# Minibinder substitutions against a PadR domain protein

The target is the transcription regulator PadR N-terminal domain-containing protein from Gemmatimonadota.

Target sequence: MRQTAMKSHWFHILLSLADSDLHGTAIMEEVLDRTDRQLRLWPGKLYGALREMTDAGLIGEVAAPDGAPTEGGKRRFYSITREGRMELAEEVERLATIVRIAEAKGAGPRTA

Starting binder sequence: SLSFFASDREMLRFVKNMVKEFAKIVERAERGELTERDIQALEGIYEDPDFPEFLRDLGKESDEEEFQRYLRELKRLYRELIRIYRRLRNA

In silico complex, binder last:
């Protein structure tokens, strides 16, 4: 059971990888698009997080997907692991609980 | 090695785009015209402790003259942005 918030940038990285294997710049772009240009994962932060999450077993490096450009030598993509999916799912449930509480208190989304 | 980019072409484009972005922030700072978005970018860059390591490792990815020229300019602009943000915090 997840008791505390996942680091926000870890959450966005895992969410980006939930349905696709991606390289670093693709993750940056998806997070930017997902957040309406409000959250930019700066390259150093993303670079460090990718290494840390790999070491923690939440993601892994894989060969480029079939049909992906490989020009310019060996390039790697990132893939979410089974453990990464489990951690993501627990964070999503934690957030869903918080949203339900907020709505019960009349503090939910203003566009409902 | 750096597993961040899909290709050397994408890597060069990324560095060129960052140089363009950083140069525009420096120019606006020199004119006293920093926007709120600029200040947010400066803070993001300043509070990214892994950015120097990212740039160092990036320099190992290619010996091509054009790439190295843009990377040197990016490093110079990064240092200028750090100096700009420090002045903002001390004002």
């Amino acid at each position: 059971m997840r008791q505390t918030a996942m680091k926000s940038h870890w959450f966005h990285i895992l969410l980006s990888l939930a349905d696709s294997d991606l390289h670093g710049t693709a993750i940056m772009e998806e997070v930017l698009d997902r957040t309406d240009r409000q959250l930019r994962l700066w390259p150093g932060k993303l670079y460090g997080a990718l290494r840390e999450m790999t070491d923690a077993g939440l993601i892994g490096e894989v060969a480029a997907p079939d049909g992906a450009p490989t020009e310019g030598g060996k390039r790697r993509f990132y893939s979410i692991t089974r453990e990464g999916r489990m951690e993501l799912a627990e964070e999503v449930e934690r957030l869903a609980t918080i949203v339900r509480i907020a709505e019960a208190k009349g503090a939910g989304p203003r566009t409902a | 090695s750096l597993s961040f980019f899909a290709s050397d072409r994408e890597m060069l484009r990324f560095v060129k785009n960052m140089v363009k972005e950083f140069a525009k922030i420096v120019e606006r700072a020199e004119r006293g015209e920093l926007t709120e978005r600029d200040i947010q970018a400066l803070e993001g860059i300043y509070e990214d402790p892994d950015f120097p390591e990212f740039l160092r490792d990036l320099g190992k990815e290619s010996d091509e003259e054009e790439f190295q020229r843009y990377l040197r300019e990016l490093k110079r602009l990064y240092r200028e942005l750090i100096r700009i943000y420090r002045r903002l915090r001390n004002a």

All structures and changes in binding described here come from prediction, not experiment.

## Variant 1

Arginine in place of the binder's Phe14 ranks far lower than the parent, meaning the best design so far, here the starting sequence. Phe14, in helix 1, rests against the target's Thr25, Met28 and Pro43. Arginine trades that packing for a salt bridge with target Glu29, and binder Ser3 and Phe4 also lose contacts. A charge pair seems a poor exchange for covering this largely nonpolar patch.

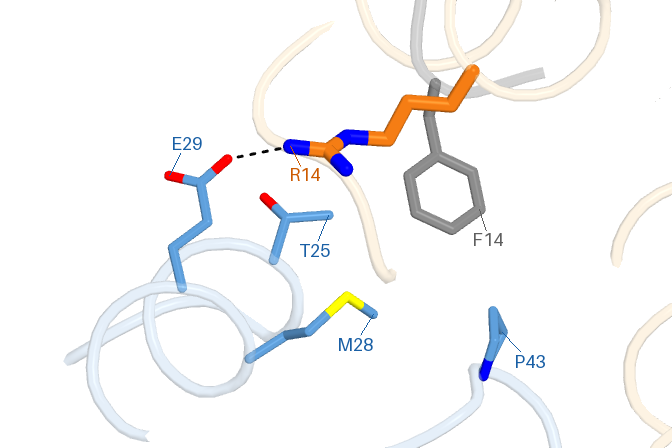
Arginine (orange) in place of Phe14 (gray), with target Thr25, Met28, Glu29 and Pro43 in blue. Only one of the repeated predictions is pictured each time, with dashes for its possible hydrogen bonds; only those that persist from model to model count as bonds in the text.

## Variant 2

Tyrosine in place of the binder's Asp48 is strongly disfavored by the calculation. This loop aspartate lies against target Trp42, Gly44 and Lys45 and hydrogen-bonds to the backbone of the latter two. The variant has no reliable pose. A small carboxylate suits the exposed amides at the start of a target helix, a role tyrosine probably cannot fill.

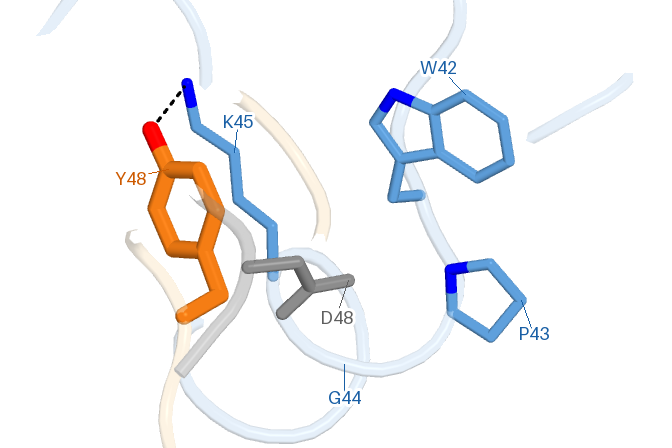
Tyrosine in place of Asp48, with target Trp42, Pro43, Gly44 and Lys45.

## Variant 3

With tyrosine in place of the binder's Ala6, predicted binding is much weaker. Ala6 belongs to the N-terminal loop and touches target His23. The variant cannot be placed on the target with confidence, perhaps because a site that accommodates a methyl group lacks room for a ring.

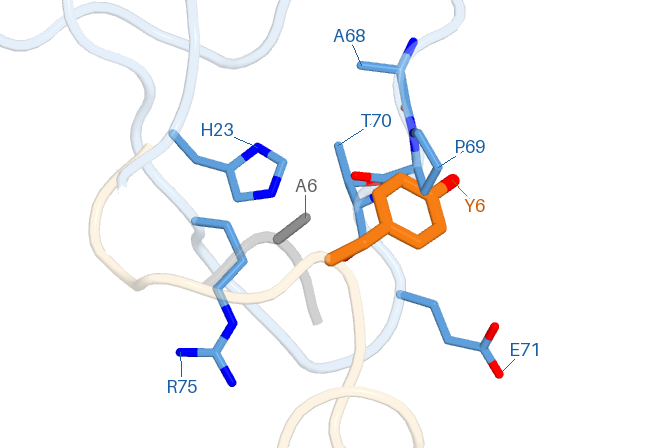
Tyrosine in place of Ala6, overlaid on the parent's pose, with target His23, Thr70, Glu71 and Arg75.

## Variant 4

A binder with phenylalanine in place of Ala6 and methionine in place of Asp57 ranks far lower. In the parent, Ala6 meets target His23, while Asp57 in helix 3 packs against target Tyr47 and hydrogen-bonds to it. The variant's pose is uncertain. Crowding at position 6 would agree with variant 3, but losing the aspartate's hydrogen bond could also matter.

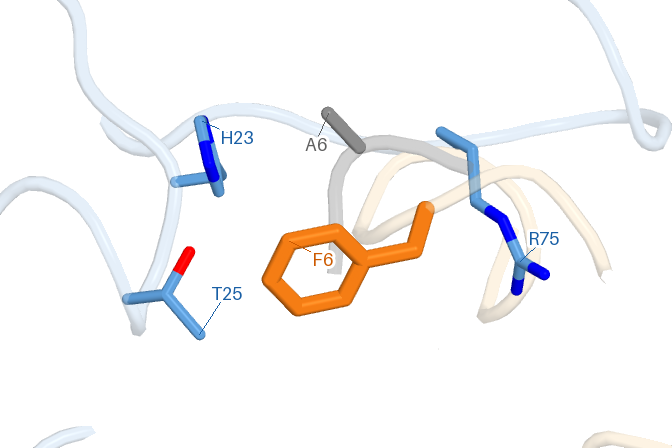
Phenylalanine in place of Ala6, overlaid on the parent's pose, with target His23, Thr25 and Arg75.

## Variant 5

Glutamine in place of the binder's Ser3, together with tyrosine in place of Phe14, is predicted to destabilize the complex greatly. Ser3 touches target Arg76 and makes a backbone hydrogen bond to target Tyr78. No dependable pose emerges for the variant. The longer side chain may disturb the loop, or the added hydroxyl may suit Phe14's nonpolar patch poorly; the effects cannot be separated.

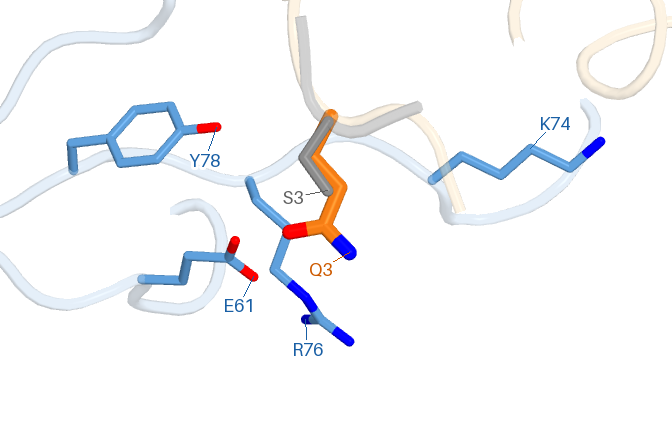
Glutamine in place of Ser3, with target Glu61, Lys74, Arg76 and Tyr78.

## Variant 6

Glutamate in place of the binder's Arg37 and tyrosine in place of Asp50 leave predicted binding about the same. Position 37, in helix 2, has no persistent target contact with either side chain. Tyr50, in helix 3, keeps the aspartate's contact with target Gly44, reaches target Gly48 and hydrogen-bonds to target Glu52, while binder Ser3 loses its bond to target Tyr78. Gains and losses may cancel, and neither substitution is kept.

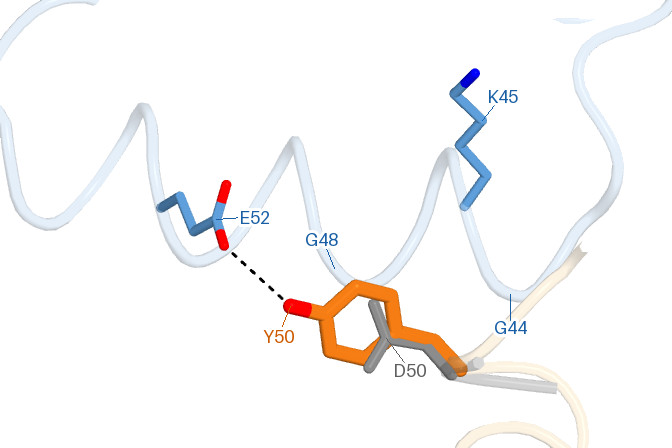
Tyrosine in place of Asp50, with target Gly44, Lys45, Gly48 and Glu52.

## Variant 7

The calculation disfavors aspartate in place of the binder's Ser3 combined with alanine in place of Phe22. Asp3 lies against target Arg76 and Tyr78 and forms a salt bridge with the arginine, but it also approaches the negative charge of target Glu61. Ala22 loses the phenylalanine's glancing contact with target Trp42. Repulsion, the missing ring or both could outweigh the new bridge.

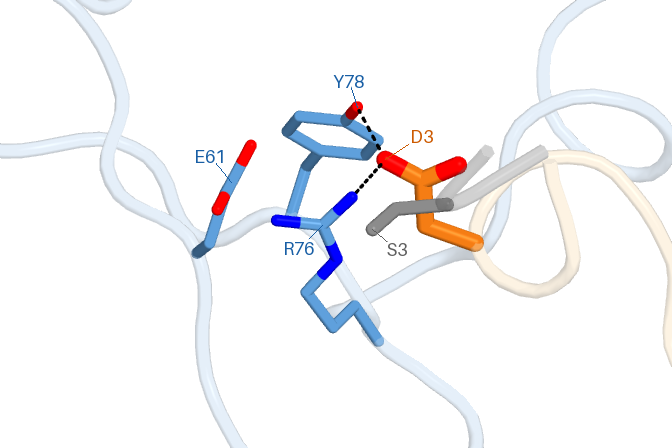
Aspartate in place of Ser3, with target Glu61, Arg76 and Tyr78.

## Variant 8

Tyrosine in place of the binder's Phe5 ranks far lower. Phe5, in the N-terminal loop, leans on target Thr25, whereas the variant has no well-defined binding mode. That contact does not explain why an added hydroxyl costs so much.

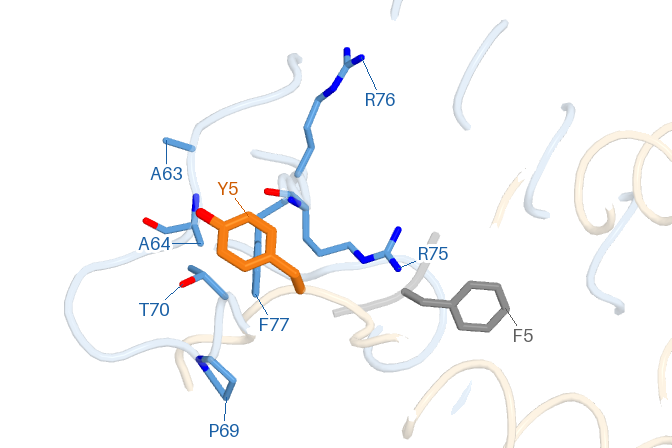
Tyrosine in place of Phe5, overlaid on the parent's pose, with target Ala63, Pro69, Arg75 and Phe77.

## Variant 9

Predicted binding is much weaker with methionine in place of the binder's Phe14. The model is too uncertain to show whether methionine still covers target Thr25, Met28 and Pro43. Hydrophobic character alone appears insufficient: taken with the arginine and tyrosine variants, this suggests a preference for a rigid, wholly nonpolar ring.

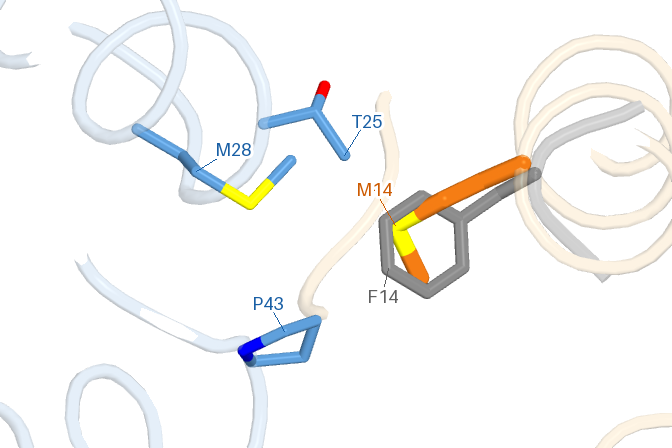
Methionine in place of Phe14, with target Thr25, Met28 and Pro43.

## Variant 10

Histidine in place of the binder's Phe51 and tyrosine in place of Phe54 are together strongly disfavored by the calculation. Both helix 3 phenylalanines press against target Pro43, and Phe54 also meets target Tyr47. The new rings cannot be located reliably. Each brings polar atoms that may be costly to bury, although neither substitution is tested alone.

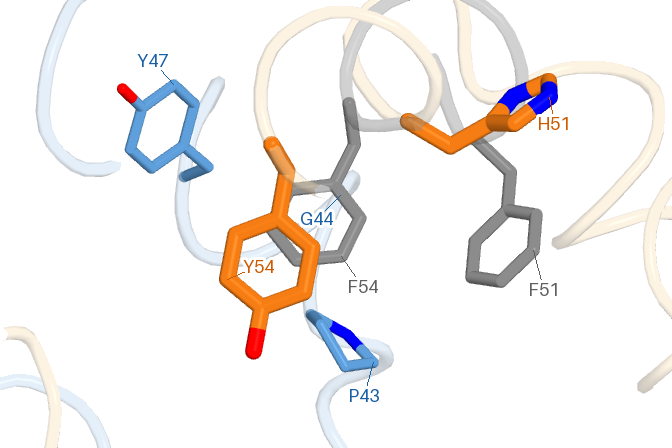
Histidine in place of Phe51 and tyrosine in place of Phe54, with target Pro43, Gly44 and Tyr47.

## Variant 11

Glutamine in place of the binder's Asp50 is predicted to stabilize the complex. Like aspartate, it touches target Gly44, and binder Ser3 loses its backbone hydrogen bond to target Tyr78, so the contacts do not account for the gain. Removing a charge from the interface may help, but the tyrosine in variant 6 also removes it with no net benefit. This variant becomes the parent.

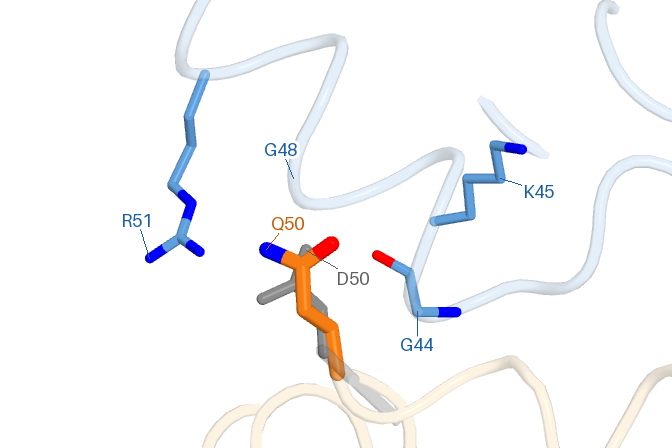
Glutamine in place of Asp50, with target Gly44, Lys45, Gly48 and Arg51.

## Variant 12

With phenylalanine in place of Leu2 and tyrosine in place of Glu10, the binder ranks lower than its Gln50 parent. Leu2 rests on target Tyr47, whereas Phe2 only grazes target Pro65. Glu10, in helix 1, hydrogen-bonds to target His23 and Thr25; Tyr10 instead bonds to the target backbone at Thr25 and Ala26 and packs against the latter.

The binder also shifts. Its Phe14, Phe51 and Phe54 gain contacts, but Ser3 leaves target Arg76 and Tyr78, and Phe4 loses its backbone bond to target Gly24. Loosening the N-terminal loop may cost more than the helices gain.

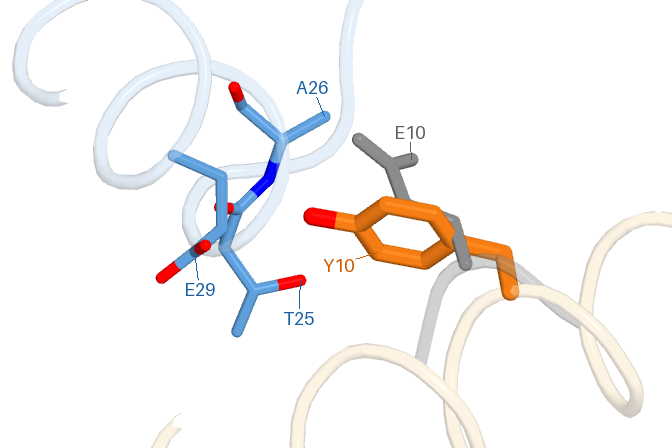
Tyrosine in place of Glu10, with the parent overlaid on the variant's pose, beside target Thr25, Ala26 and Glu29.

## Variant 13

Glutamine in place of the binder's Glu53 weakens predicted binding. The helix 3 glutamate forms a salt bridge with target Arg51, while glutamine makes no lasting target contact. Binder Met18 also loses touch with target Trp42. Since the two side chains are similar in size, the negative charge is probably what matters.

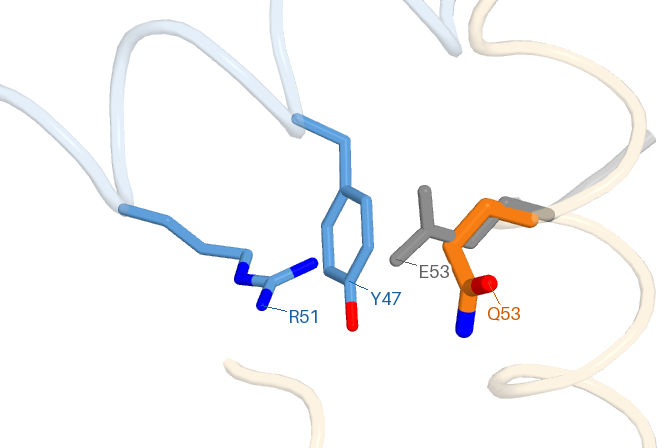
Glutamine in place of Glu53, with target Tyr47 and Arg51.

## Variant 14

Aspartate in place of the binder's Glu61 is predicted to destabilize the complex greatly. This helix 3 position loses its salt bridge with target Arg75, presumably because aspartate is one methylene shorter. Binder Phe4, Phe14 and Met18 also lose packing against target Tyr47, Met28 and Trp42, respectively, which suggests a disturbance well beyond the bridge.

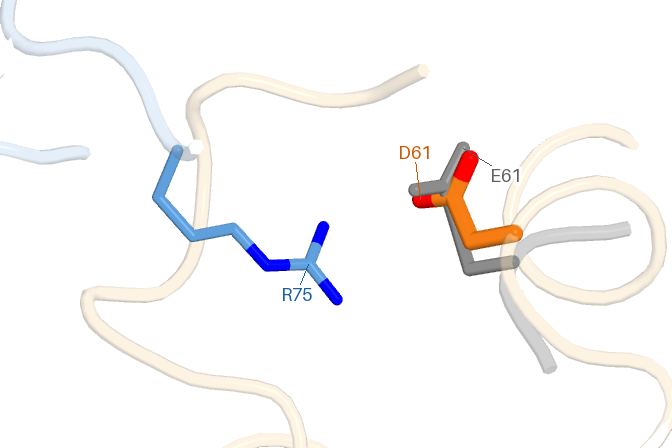
Aspartate in place of binder Glu61, with target Arg75.

## Variant 15

Arginine in place of the binder's Glu53 is disfavored by the calculation. It packs against target Arg51, turning a salt bridge into a close approach of positive charges. Binder Phe4, Phe14 and Met18 lose the same contacts as in variant 14. Both neutralizing and reversing the charge point to a preference for an acid here.

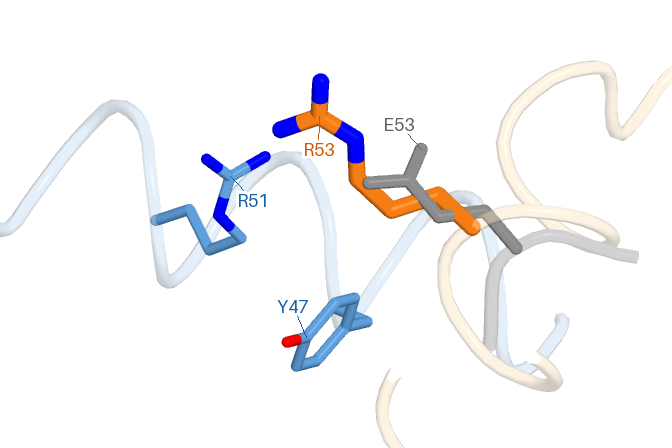
Arginine in place of Glu53, with target Tyr47 and Arg51.

## Variant 16

Tryptophan in place of the binder's Asp8 ranks far lower. In the parent, this helix 1 aspartate forms a salt bridge with target Arg75. The variant gives no trustworthy pose, but a bulky, neutral indole cannot supply that charge pairing and may also crowd the target loop.

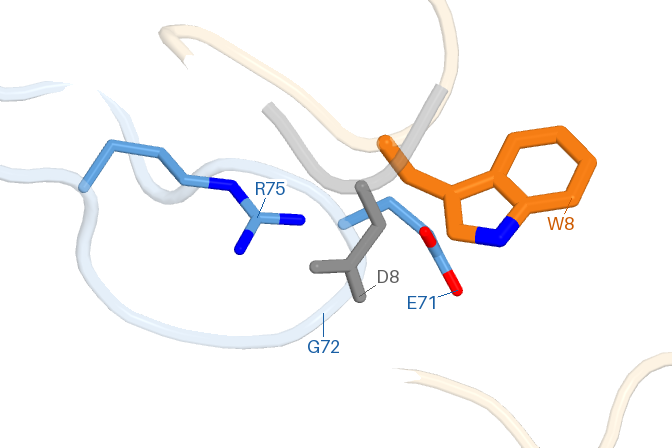
Tryptophan in place of Asp8, with target Glu71, Gly72 and Arg75.

## Variant 17

With tyrosine in place of the binder's Glu21 and valine in place of Phe54, predicted binding is much weaker. Glu21, in helix 1, forms a salt bridge with target Arg40, and Phe54 spans target Pro43 and Tyr47. How the variant sits on the target is unresolved. The lost charge, valine's shorter reach or its poor helix propensity could each contribute.

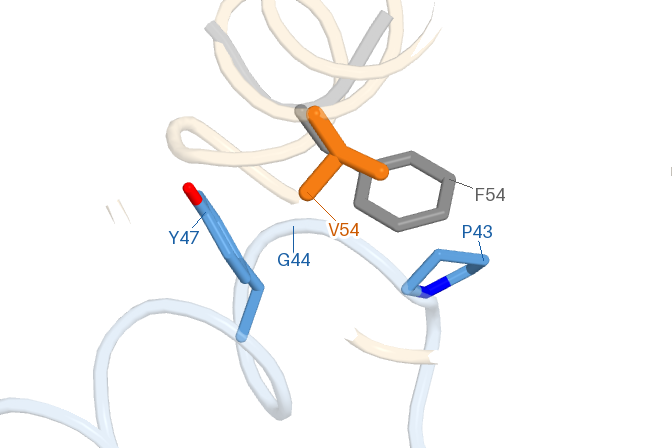
Valine in place of Phe54, overlaid on the parent's pose, with target Pro43, Gly44 and Tyr47.

## Variant 18

Methionine in place of the binder's Ser1, together with aspartate in place of Glu10, is favored by the calculation. Ser1 has no consistent target contact, but Met1 takes over from Leu2 against target Tyr47, and binder Ser3 gains contact with target Phe77. Asp10 gives up the glutamate's hydrogen bonds to target His23 and Thr25. A better-seated loop is a plausible explanation, though neither substitution can be credited alone. Both are carried forward.

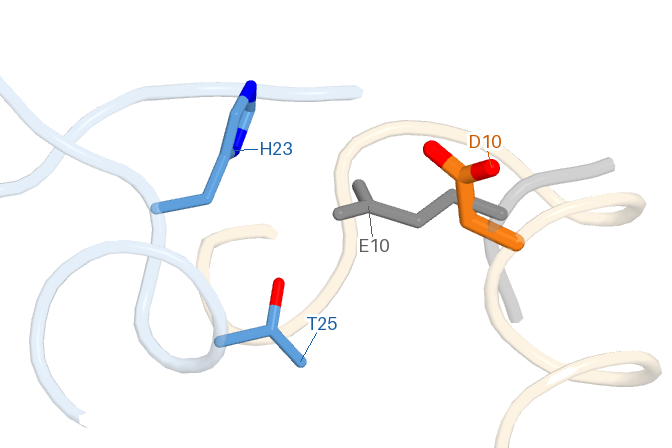
Aspartate in place of Glu10, with target His23 and Thr25.

## The resulting design

Variant 18 is the best overall and ranks far higher than the starting design, with a confidently predicted interface. It carries methionine in place of Ser1, aspartate in place of Glu10 and glutamine in place of Asp50.

Final binder sequence: MLSFFASDRDMLRFVKNMVKEFAKIVERAERGELTERDIQALEGIYEDPQFPEFLRDLGKESDEEEFQRYLRELKRLYRELIRIYRRLRNA

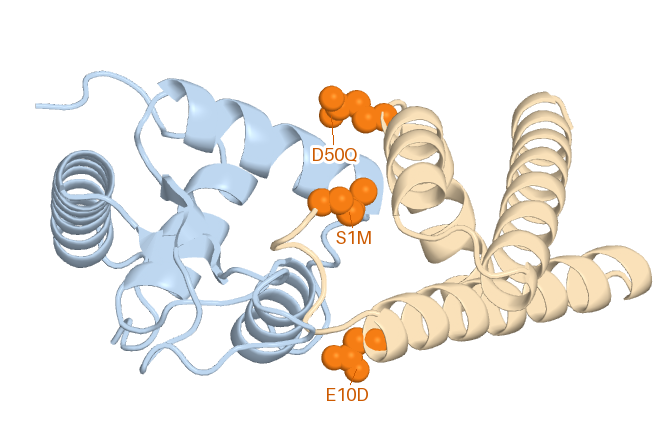
The whole final complex, with the target in pale blue, the binder in pale orange and the side chains that differ from the start as orange spheres.

## What the target wants from a binder

The predictions favor a closely fitted N-terminal loop. Binder Phe4 pairs its backbone with target Gly24 and Thr25 and packs among target Pro43, Leu46, Tyr47 and Leu50, although no variant tests it. Around it, the best design has a nonpolar Met1 on target Tyr47, small residues at positions 3 and 6, and phenylalanine at position 5.

On the binder's helices, they favor phenylalanines at 14, 51 and 54 around target Pro43, with the clearest evidence for Phe14. Nonpolar Met18, Phe22, Ala41 and Ile45 cover target Trp42. Binder Asp48 bonds to the target backbone at Gly44 and Lys45, and glutamine is preferred nearby at 50. Acids are favored at binder positions 8 and 53, facing target Arg75 and Arg51, and possibly at 21, facing target Arg40. Binder Glu61 is preferred over aspartate, though its salt bridge is absent from the final model.

The predictions argue against rings at binder positions 6, 8 and 48, polar atoms on the interface phenylalanines, and removing the acids that face target arginines. A new salt bridge or hydrogen bond is not enough to raise a design's rank when it comes at the expense of existing packing.